The target was a ferrous iron transporter FeoA-like domain-containing protein from an unclassified Helicobacter: MTLVDMKQNKTYKIHKILTDDNVLRERLVALGICEGTEANLLQKSIDKATIAILANNSRIALRATEAREVSVEEIA

The starting design was a 72-residue minibinder: GFSLKVIKVEGDNVYLEINGKEKKVSLKRFIILEKLSDTEYRLLYLSDESFAEFIYDKKKKTLTLLSYQPTN

Predicted structure:
């Protein structure tokens, strides 16, 4: 399960970054995406190519190609 | 329904019309989704009302609406 699979009104915990692409990994870390962070879905675009989440009290937006490289676990 | 359009960009401020009402919004409120070139960015404006994507050209100071939808 990754960020692209998140549903409204559910709480998730970020597990790990799956990609070996160092540029993408550094971008995700700079945005505050790290193991153990709680995240909630804010909204997906209609075409689902853009995903906005709340993590670390910040609104973070990712392309779906980036978001599928971040694994999560549903916790509530 | 829901409507959004760009009125103008002046300096670091964007003037949007959202459901017939003009709003002045700082470019700092926009989220960078992607750097397309040295001068062009794909941006997201996410507010209580709006989920909208744009192309911003920082050299020309132009903002072009790509898509928009109401916030959930």
């Amino acid at each position: 399960m990754t960020l692209v699979d998140m549903k409204q009104n559910k709480t998730y915990k970020i597990h790990k970054i799956l990609t070996d692409d160092n540029v993408l990994r550094e971008r995700l870390v700079a945005l505050g995406i790290c193991e153990g962070t709680e995240a909630n879905l804010l909204q997906k675009s209609i075409d689902k190519a853009t995903i906005a989440i709340l993590a670390n009290n910040s609104r973070i937006a990712l392309r779906a190609t980036e978001a599928r490289e971040v694994s999560v676990e549903e916790i509530a | 329904g829901f409507s959004l359009k760009v009125i103008k960009v002046e300096g670091d401020n964007v003037y949007l019309e959202i459901n017939g009402k003009e709003k002045k919004v700082s470019l700092k409120r926009f989220i960078i989704l992607e750097k397309l070139s040295d001068t062009e960015y794909r941006l997201l404006y996410l507010s209580d009302e709006s989920f909208a994507e744009f192309i911003y050209d920082k050299k020309k100071k132009t903002l072009t609406l790509l898509s928009y939808q109401p916030t959930n």

The site lay mainly on the target's strands, at L42, Q43, K44, T50, A52 and R59 through R63, with loop residues Q8, S45 and I46 and helical residues R27 and E66 alongside. All structures and effects on binding described here were computed, and none was tested experimentally.

Each mutant was made from the best design so far, called the parent, and compared with it. Residues belong to the binder unless marked as the target's.

## Mutant 1: N72->R

N72, the binder's last residue, rested against target Q43 and shared a backbone hydrogen bond with it. The model suggested that N72->R left affinity far lower than before. No reliable bound arrangement emerged, so the new contacts were unknown. A long, positive side chain may have been a poor fit so near target K44.

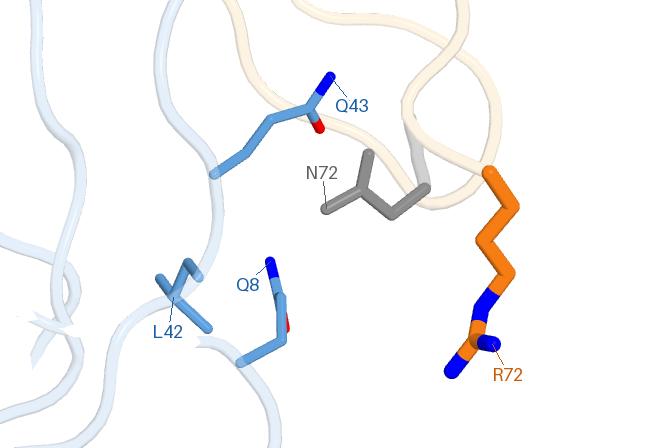
N72->R beside target Q8, L42 and Q43, with the old side chain gray, the new one orange and target residues blue. In every panel, a dashed line is a polar contact in that particular model; the text follows the consensus of the predictions, so the two can differ.

## Mutant 2: L46->K + Q69->V

L46 lay against target R59 and formed a backbone hydrogen bond with it. Q69 hydrogen-bonded to the backbone of target K44 and I46 and touched target S45 and I46. In predicted binding, the parent had a large advantage. The mutant could not be placed with confidence. Valine cannot form side-chain hydrogen bonds, and lysine may have repelled target R59.

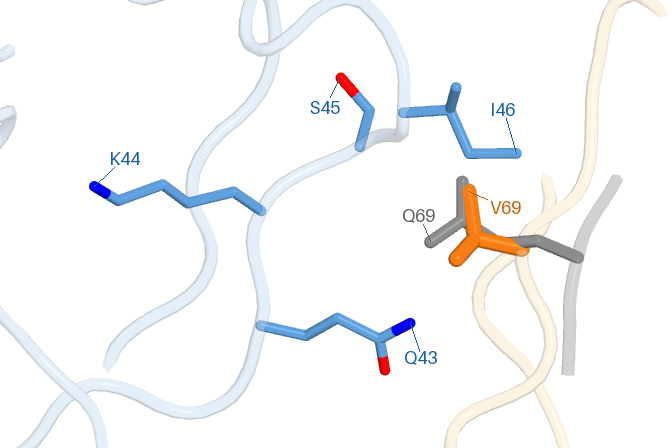
Q69->V beside target Q43, K44, S45 and I46.

## Mutant 3: I32->Q + L33->E

On the binder's fourth strand, I32 grazed target R27, while L33 packed against target T50 and A61. The computed effect of the pair was a reduction in binding. The complex was poorly defined, but burying a carboxylate against alanine and threonine would plausibly cost more than burying leucine.

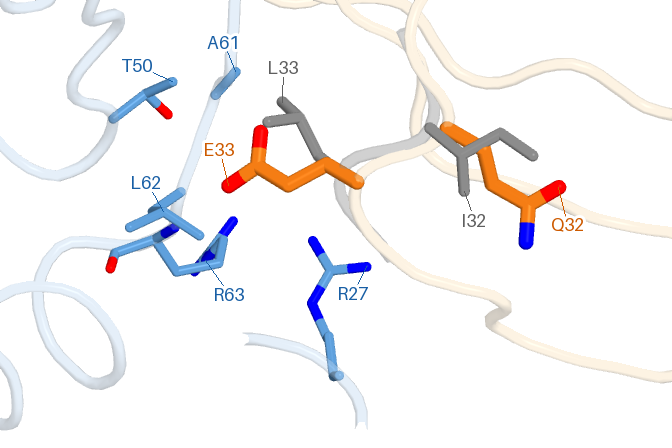
I32->Q + L33->E with target R27, T50, A61, L62 and R63.

## Mutant 4: L44->F + Q69->Y

L44, on the fifth strand, lightly touched target A61, and Q69, on the seventh, bonded to the target's backbone. The pair was predicted to be strongly affinity-reducing. No dependable binding geometry was found. Either aromatic ring may have been too bulky, and tyrosine was unlikely to reproduce the hydrogen bonds of glutamine's amide.

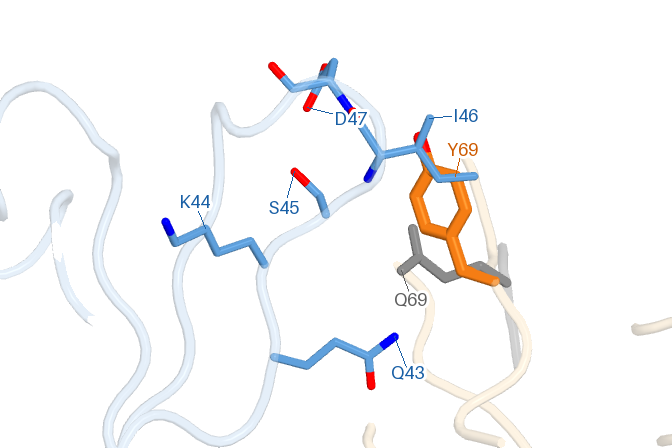
Q69->Y alongside target Q43 through D47.

## Mutant 5: L33->S + F51->Y

L33 covered target T50 and A61, while F51, on the sixth strand, leaned on target Q43 and S45. For modeled binding, these substitutions were highly detrimental. The mutant's placement was uncertain. Serine probably gave up nonpolar packing, and tyrosine's hydroxyl may have lacked room or a partner.

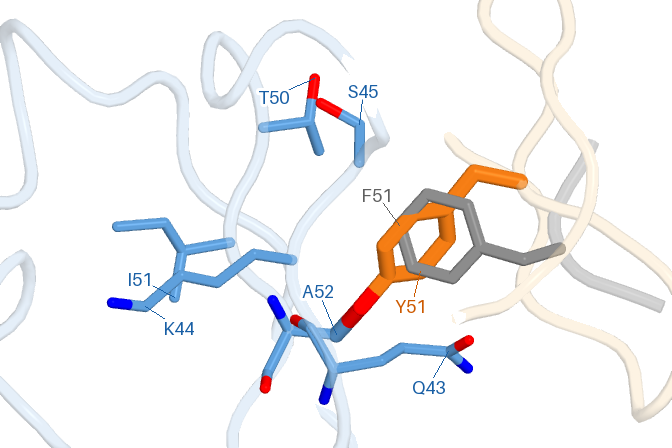
F51->Y with target Q43 through S45 and T50 through A52.

## Mutant 6: T71->L

T71, in the terminal loop, made only glancing contact with target Q43. Relative to the parent, T71->L seemed to disfavor complex formation in the model. No clear bound structure resulted, and so slight an original contact did not explain the loss. The starting design remained the parent.

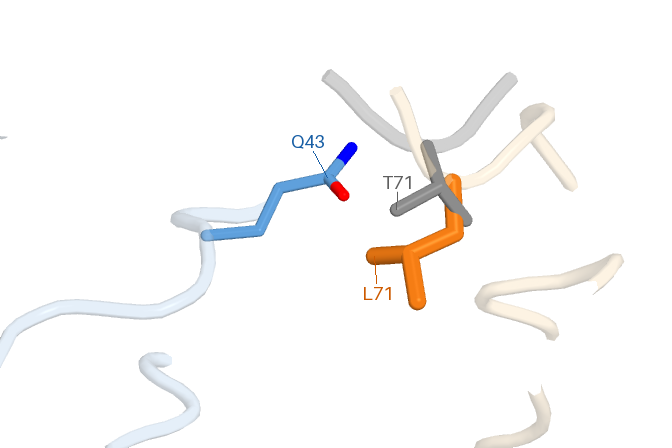
T71->L next to target Q43.

## Mutant 7: R29->E

R29 sat in a loop, with its positive charge close to that of target R59. The model suggested that R29->E left affinity far higher than before. E29 had no persistent target contact, although F51 gained packing against target K44. The likely explanation was relief of repulsion, perhaps helped by general attraction to a basic surface. This mutant became the parent.

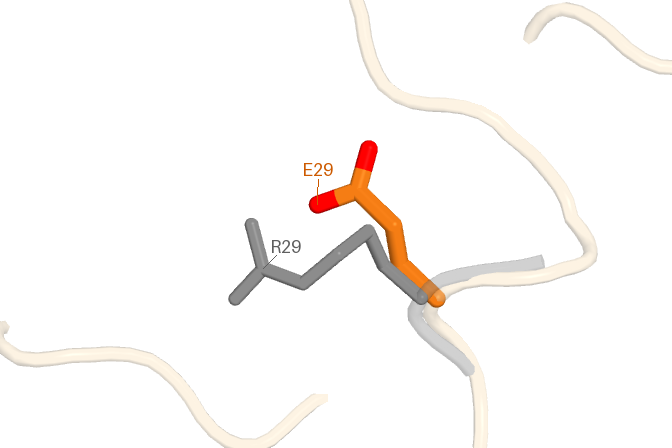
R29->E, with no target residue near enough to be drawn.

## Mutant 8: E34->D

E34, on the fourth strand, formed a salt bridge with target R63. Against E34->D, the parent held the advantage in predicted binding. D34 made no lasting contact, and F51 lost its packing on target K44. Aspartate keeps the charge but is one methylene shorter, so reach probably mattered here.

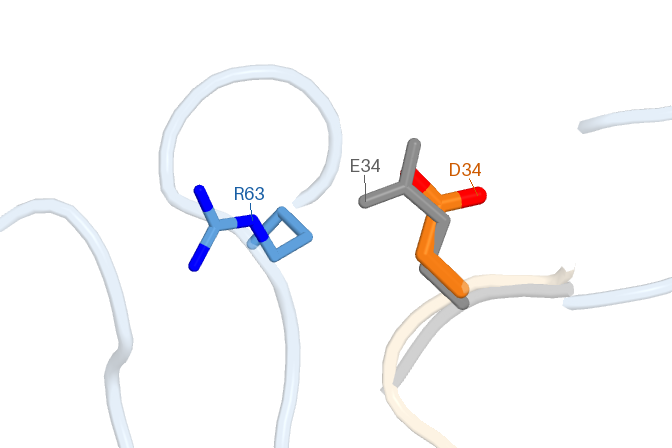
E34->D with target R63.

## Mutant 9: L33->Q + L46->S

Both leucines supplied nonpolar contact, L33 to target T50 and A61, and L46 to target R59. The modeled effect of replacing them was a large reduction in binding. The binder found no convincing position on the target. Polar side chains are costlier to remove from water, which may have weakened packing at either position.

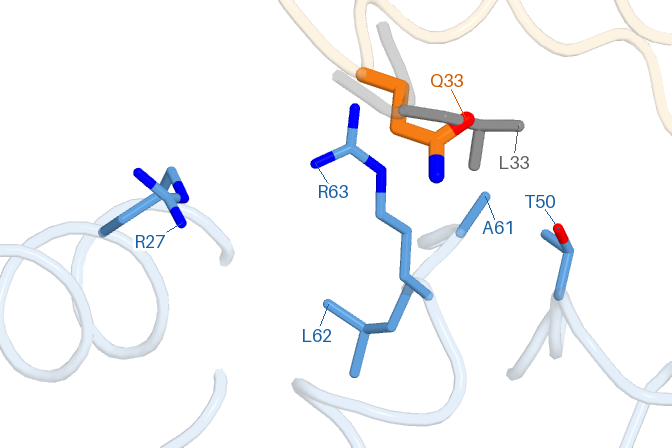
L33->Q among target R27, T50, A61, L62 and R63.

## Mutant 10: L33->Q + Q69->R

L33 sat over target T50 and A61, and Q69 engaged the target's K44 to I46 segment. The prediction classed this pair as strongly affinity-reducing. New contacts could not be assigned. Besides the possible cost of a polar residue at 33, arginine may have disrupted the bonds to the target's backbone and repelled target K44.

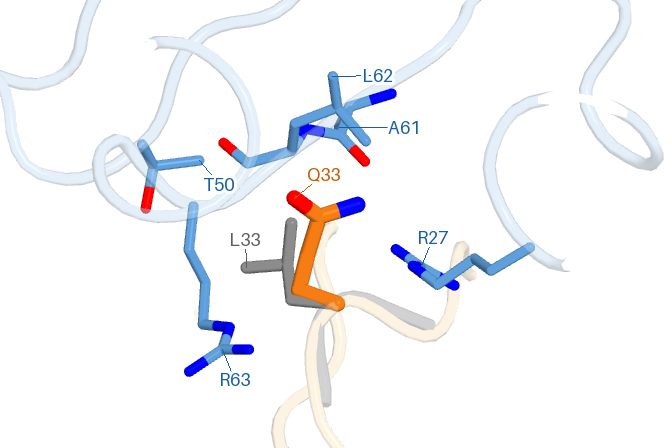
L33->Q shown with target R27, T50 and A61 through R63.

## Mutant 11: E34->R + F51->R

E34 paired with target R63, and the F51 ring lay across target Q43, K44 and S45. For predicted binding, the two arginines were severely detrimental. No trustworthy complex was obtained. Both substitutions put positive charge near basic target residues, presumably trading a salt bridge and aromatic packing for repulsion.

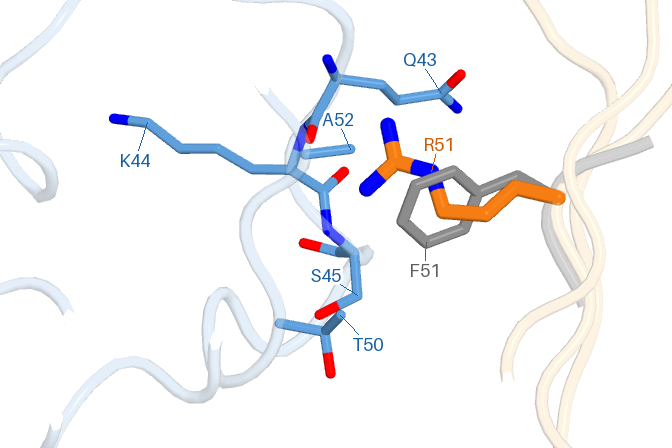
F51->R with target Q43, K44, S45, T50 and A52.

## Mutant 12: I32->P + S50->V

I32 only brushed target R27, and S50, on the sixth strand, had no consistent target contact. Relative to the parent, the pair seemed to favor complex formation in the model.

P32 just reached target A61, and V50 still made no regular contact. Packing grew elsewhere: I31 against target R59, L33 against target L62, and L44 against target A61. However, the salt bridge from E34 to target R63 was lost. Proline restricts the backbone and valine suits strands, so either may have adjusted how neighboring residues met the target. Both were carried forward.

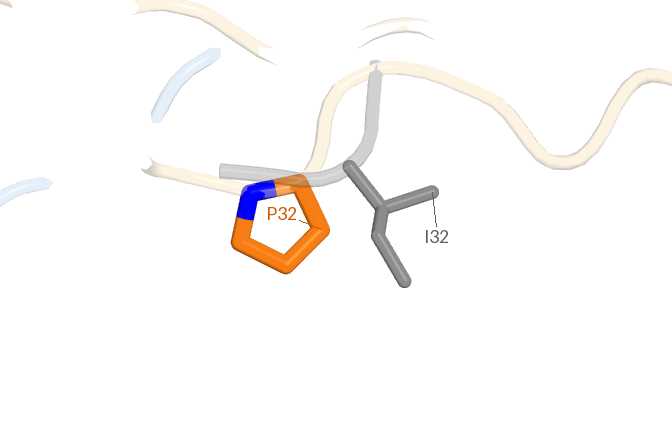
I32->P, with no target residue within drawing distance.

## Mutant 13: V25->A + R42->V

V25, on the third strand, had no stable target contact, while R42, on the fifth, stood near the like charge of target R63. The model suggested that the pair raised affinity.

A25 likewise made no contact, and V42 only skimmed target R63. E34 regained its salt bridge to that arginine, and I31 added packing against target I60. Removing a competing positive charge was a plausible cause, although a contribution from V25->A could not be excluded. This mutant became the parent.

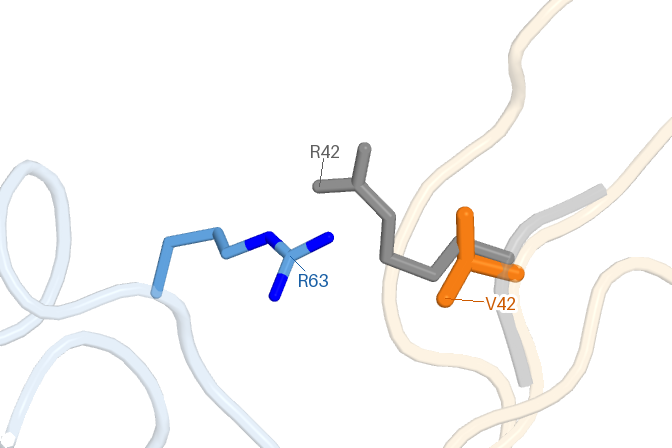
R42->V beside target R63.

## Mutant 14: E53->W

In this parent, E53 on the sixth strand touched and hydrogen-bonded to target T50 and formed a salt bridge with target R63. The predicted binding comparison went heavily to the parent. The mutant had no well-defined binding mode. Tryptophan removed the negative charge and probably crowded a position suited to a smaller polar group.

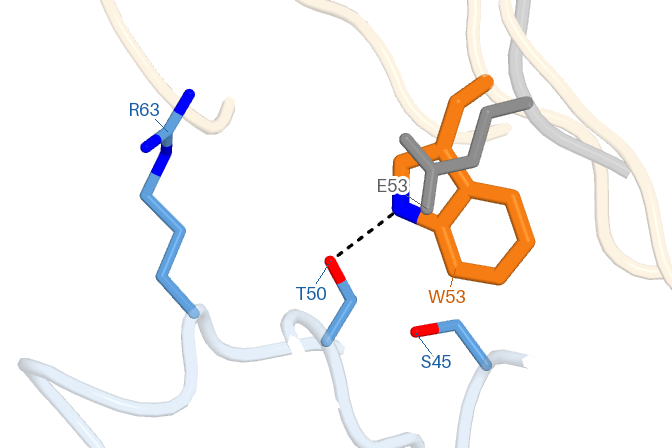
E53->W with target S45, T50 and R63.

## Mutant 15: E29->Q + E53->S

E29 by now shared a backbone hydrogen bond with target R59, while E53 linked target T50 and R63. The computed effect was a steep reduction in binding. The bound geometry was unresolved. Glutamine could in principle keep a backbone bond, so lost negative charge at either position, or serine's short reach, seemed a likelier cause.

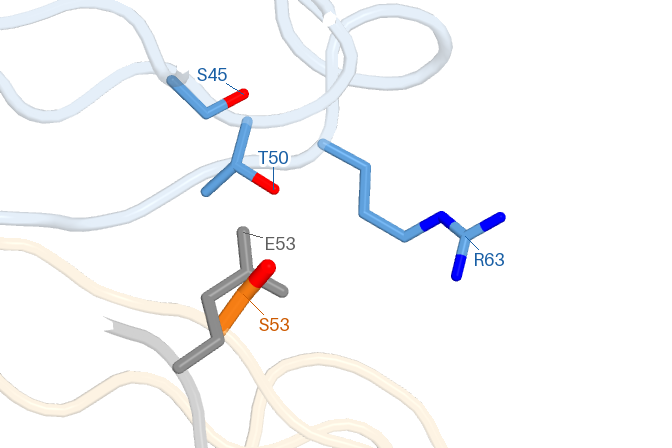
E53->S with target S45, T50 and R63.

## Mutant 16: L46->G + P70->A

L46 now packed against target L42 and retained its backbone hydrogen bond to target R59. P70 made a backbone hydrogen bond to target Q43. The pair was computed to be strongly affinity-reducing. The binder adopted a different pose, in which neither G46 nor A70 kept a target contact. Both substitutions increase backbone freedom, which may have loosened those bonds, and glycine also removed leucine's packing surface.

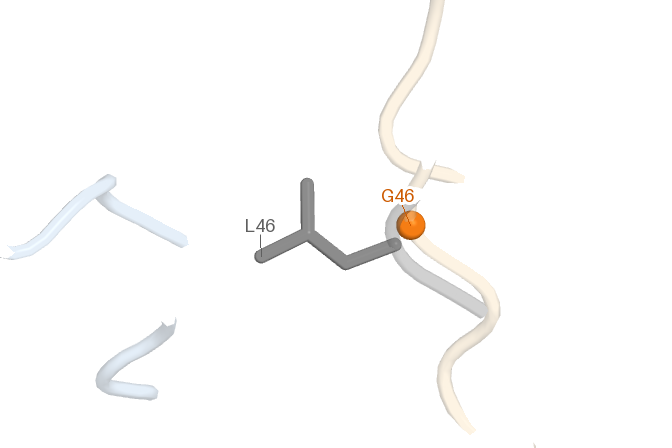
L46->G, with no target residue close enough to appear.

## Mutant 17: L33->E

L33 was now nestled against target T50, A61, L62 and R63, with a backbone hydrogen bond to target R27. For predicted binding, L33->E was highly detrimental, and the parent was kept. The model could not settle on a complex. Despite the nearby arginines, this position apparently needed nonpolar packing. The single substitution supported what the paired changes to glutamate, serine and glutamine had only suggested.

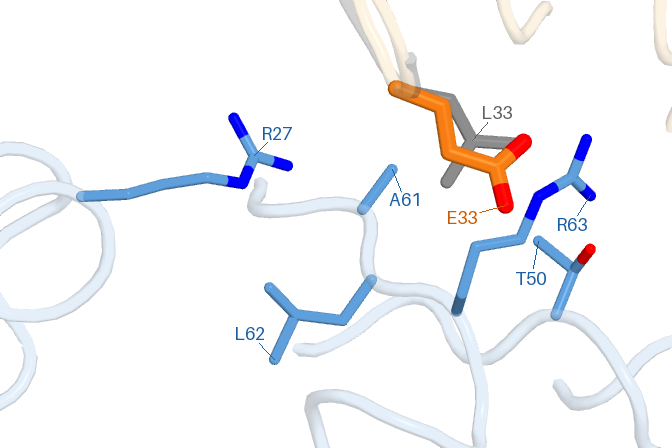
L33->E among target R27, T50, A61, L62 and R63.

## The resulting design

The best design overall was mutant 13, carrying V25->A + R29->E + I32->P + R42->V + S50->V, and it was predicted to bind far better than the start.

Its sequence was: GFSLKVIKVEGDNVYLEINGKEKKASLKEFIPLEKLSDTEYVLLYLSDEVFAEFIYDKKKKTLTLLSYQPTN

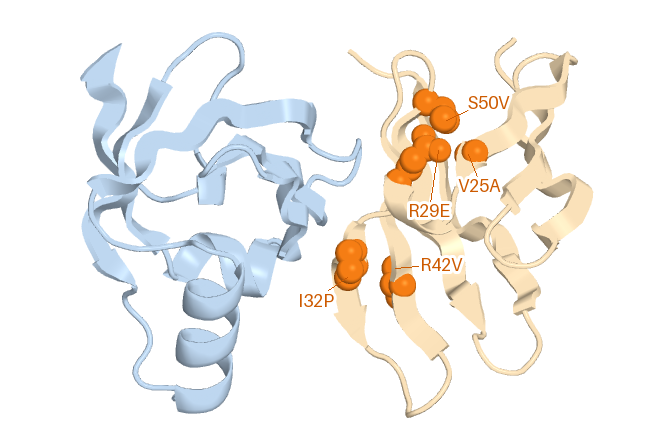
The final complex, with the target pale blue, the binder pale orange and side chains that differ from the start as orange spheres.

## What this target wants

The predictions favored a nonpolar center, with I31, L33 and L44 around target A61, flanked by L46 on target L42 and F51 across target Q43 to S45. The evidence was clearest for leucine at 33. They also favored glutamates at 34 and 53, long enough to reach target R63. At the binder's end, Q69, P70 and N72 supplied hydrogen bonds along the target's Q43 to I46 segment, and T71 was better kept than changed to leucine.

The main thing to avoid, according to the models, was positive charge facing target K44, R59 or R63. The preferred design had an acidic residue at 29 and a small neutral one at 42. Mutants with polar residues in the nonpolar center, bulky rings at hydrogen-bonding positions, or more flexible residues at 46 and 70 together were also predicted to bind less well.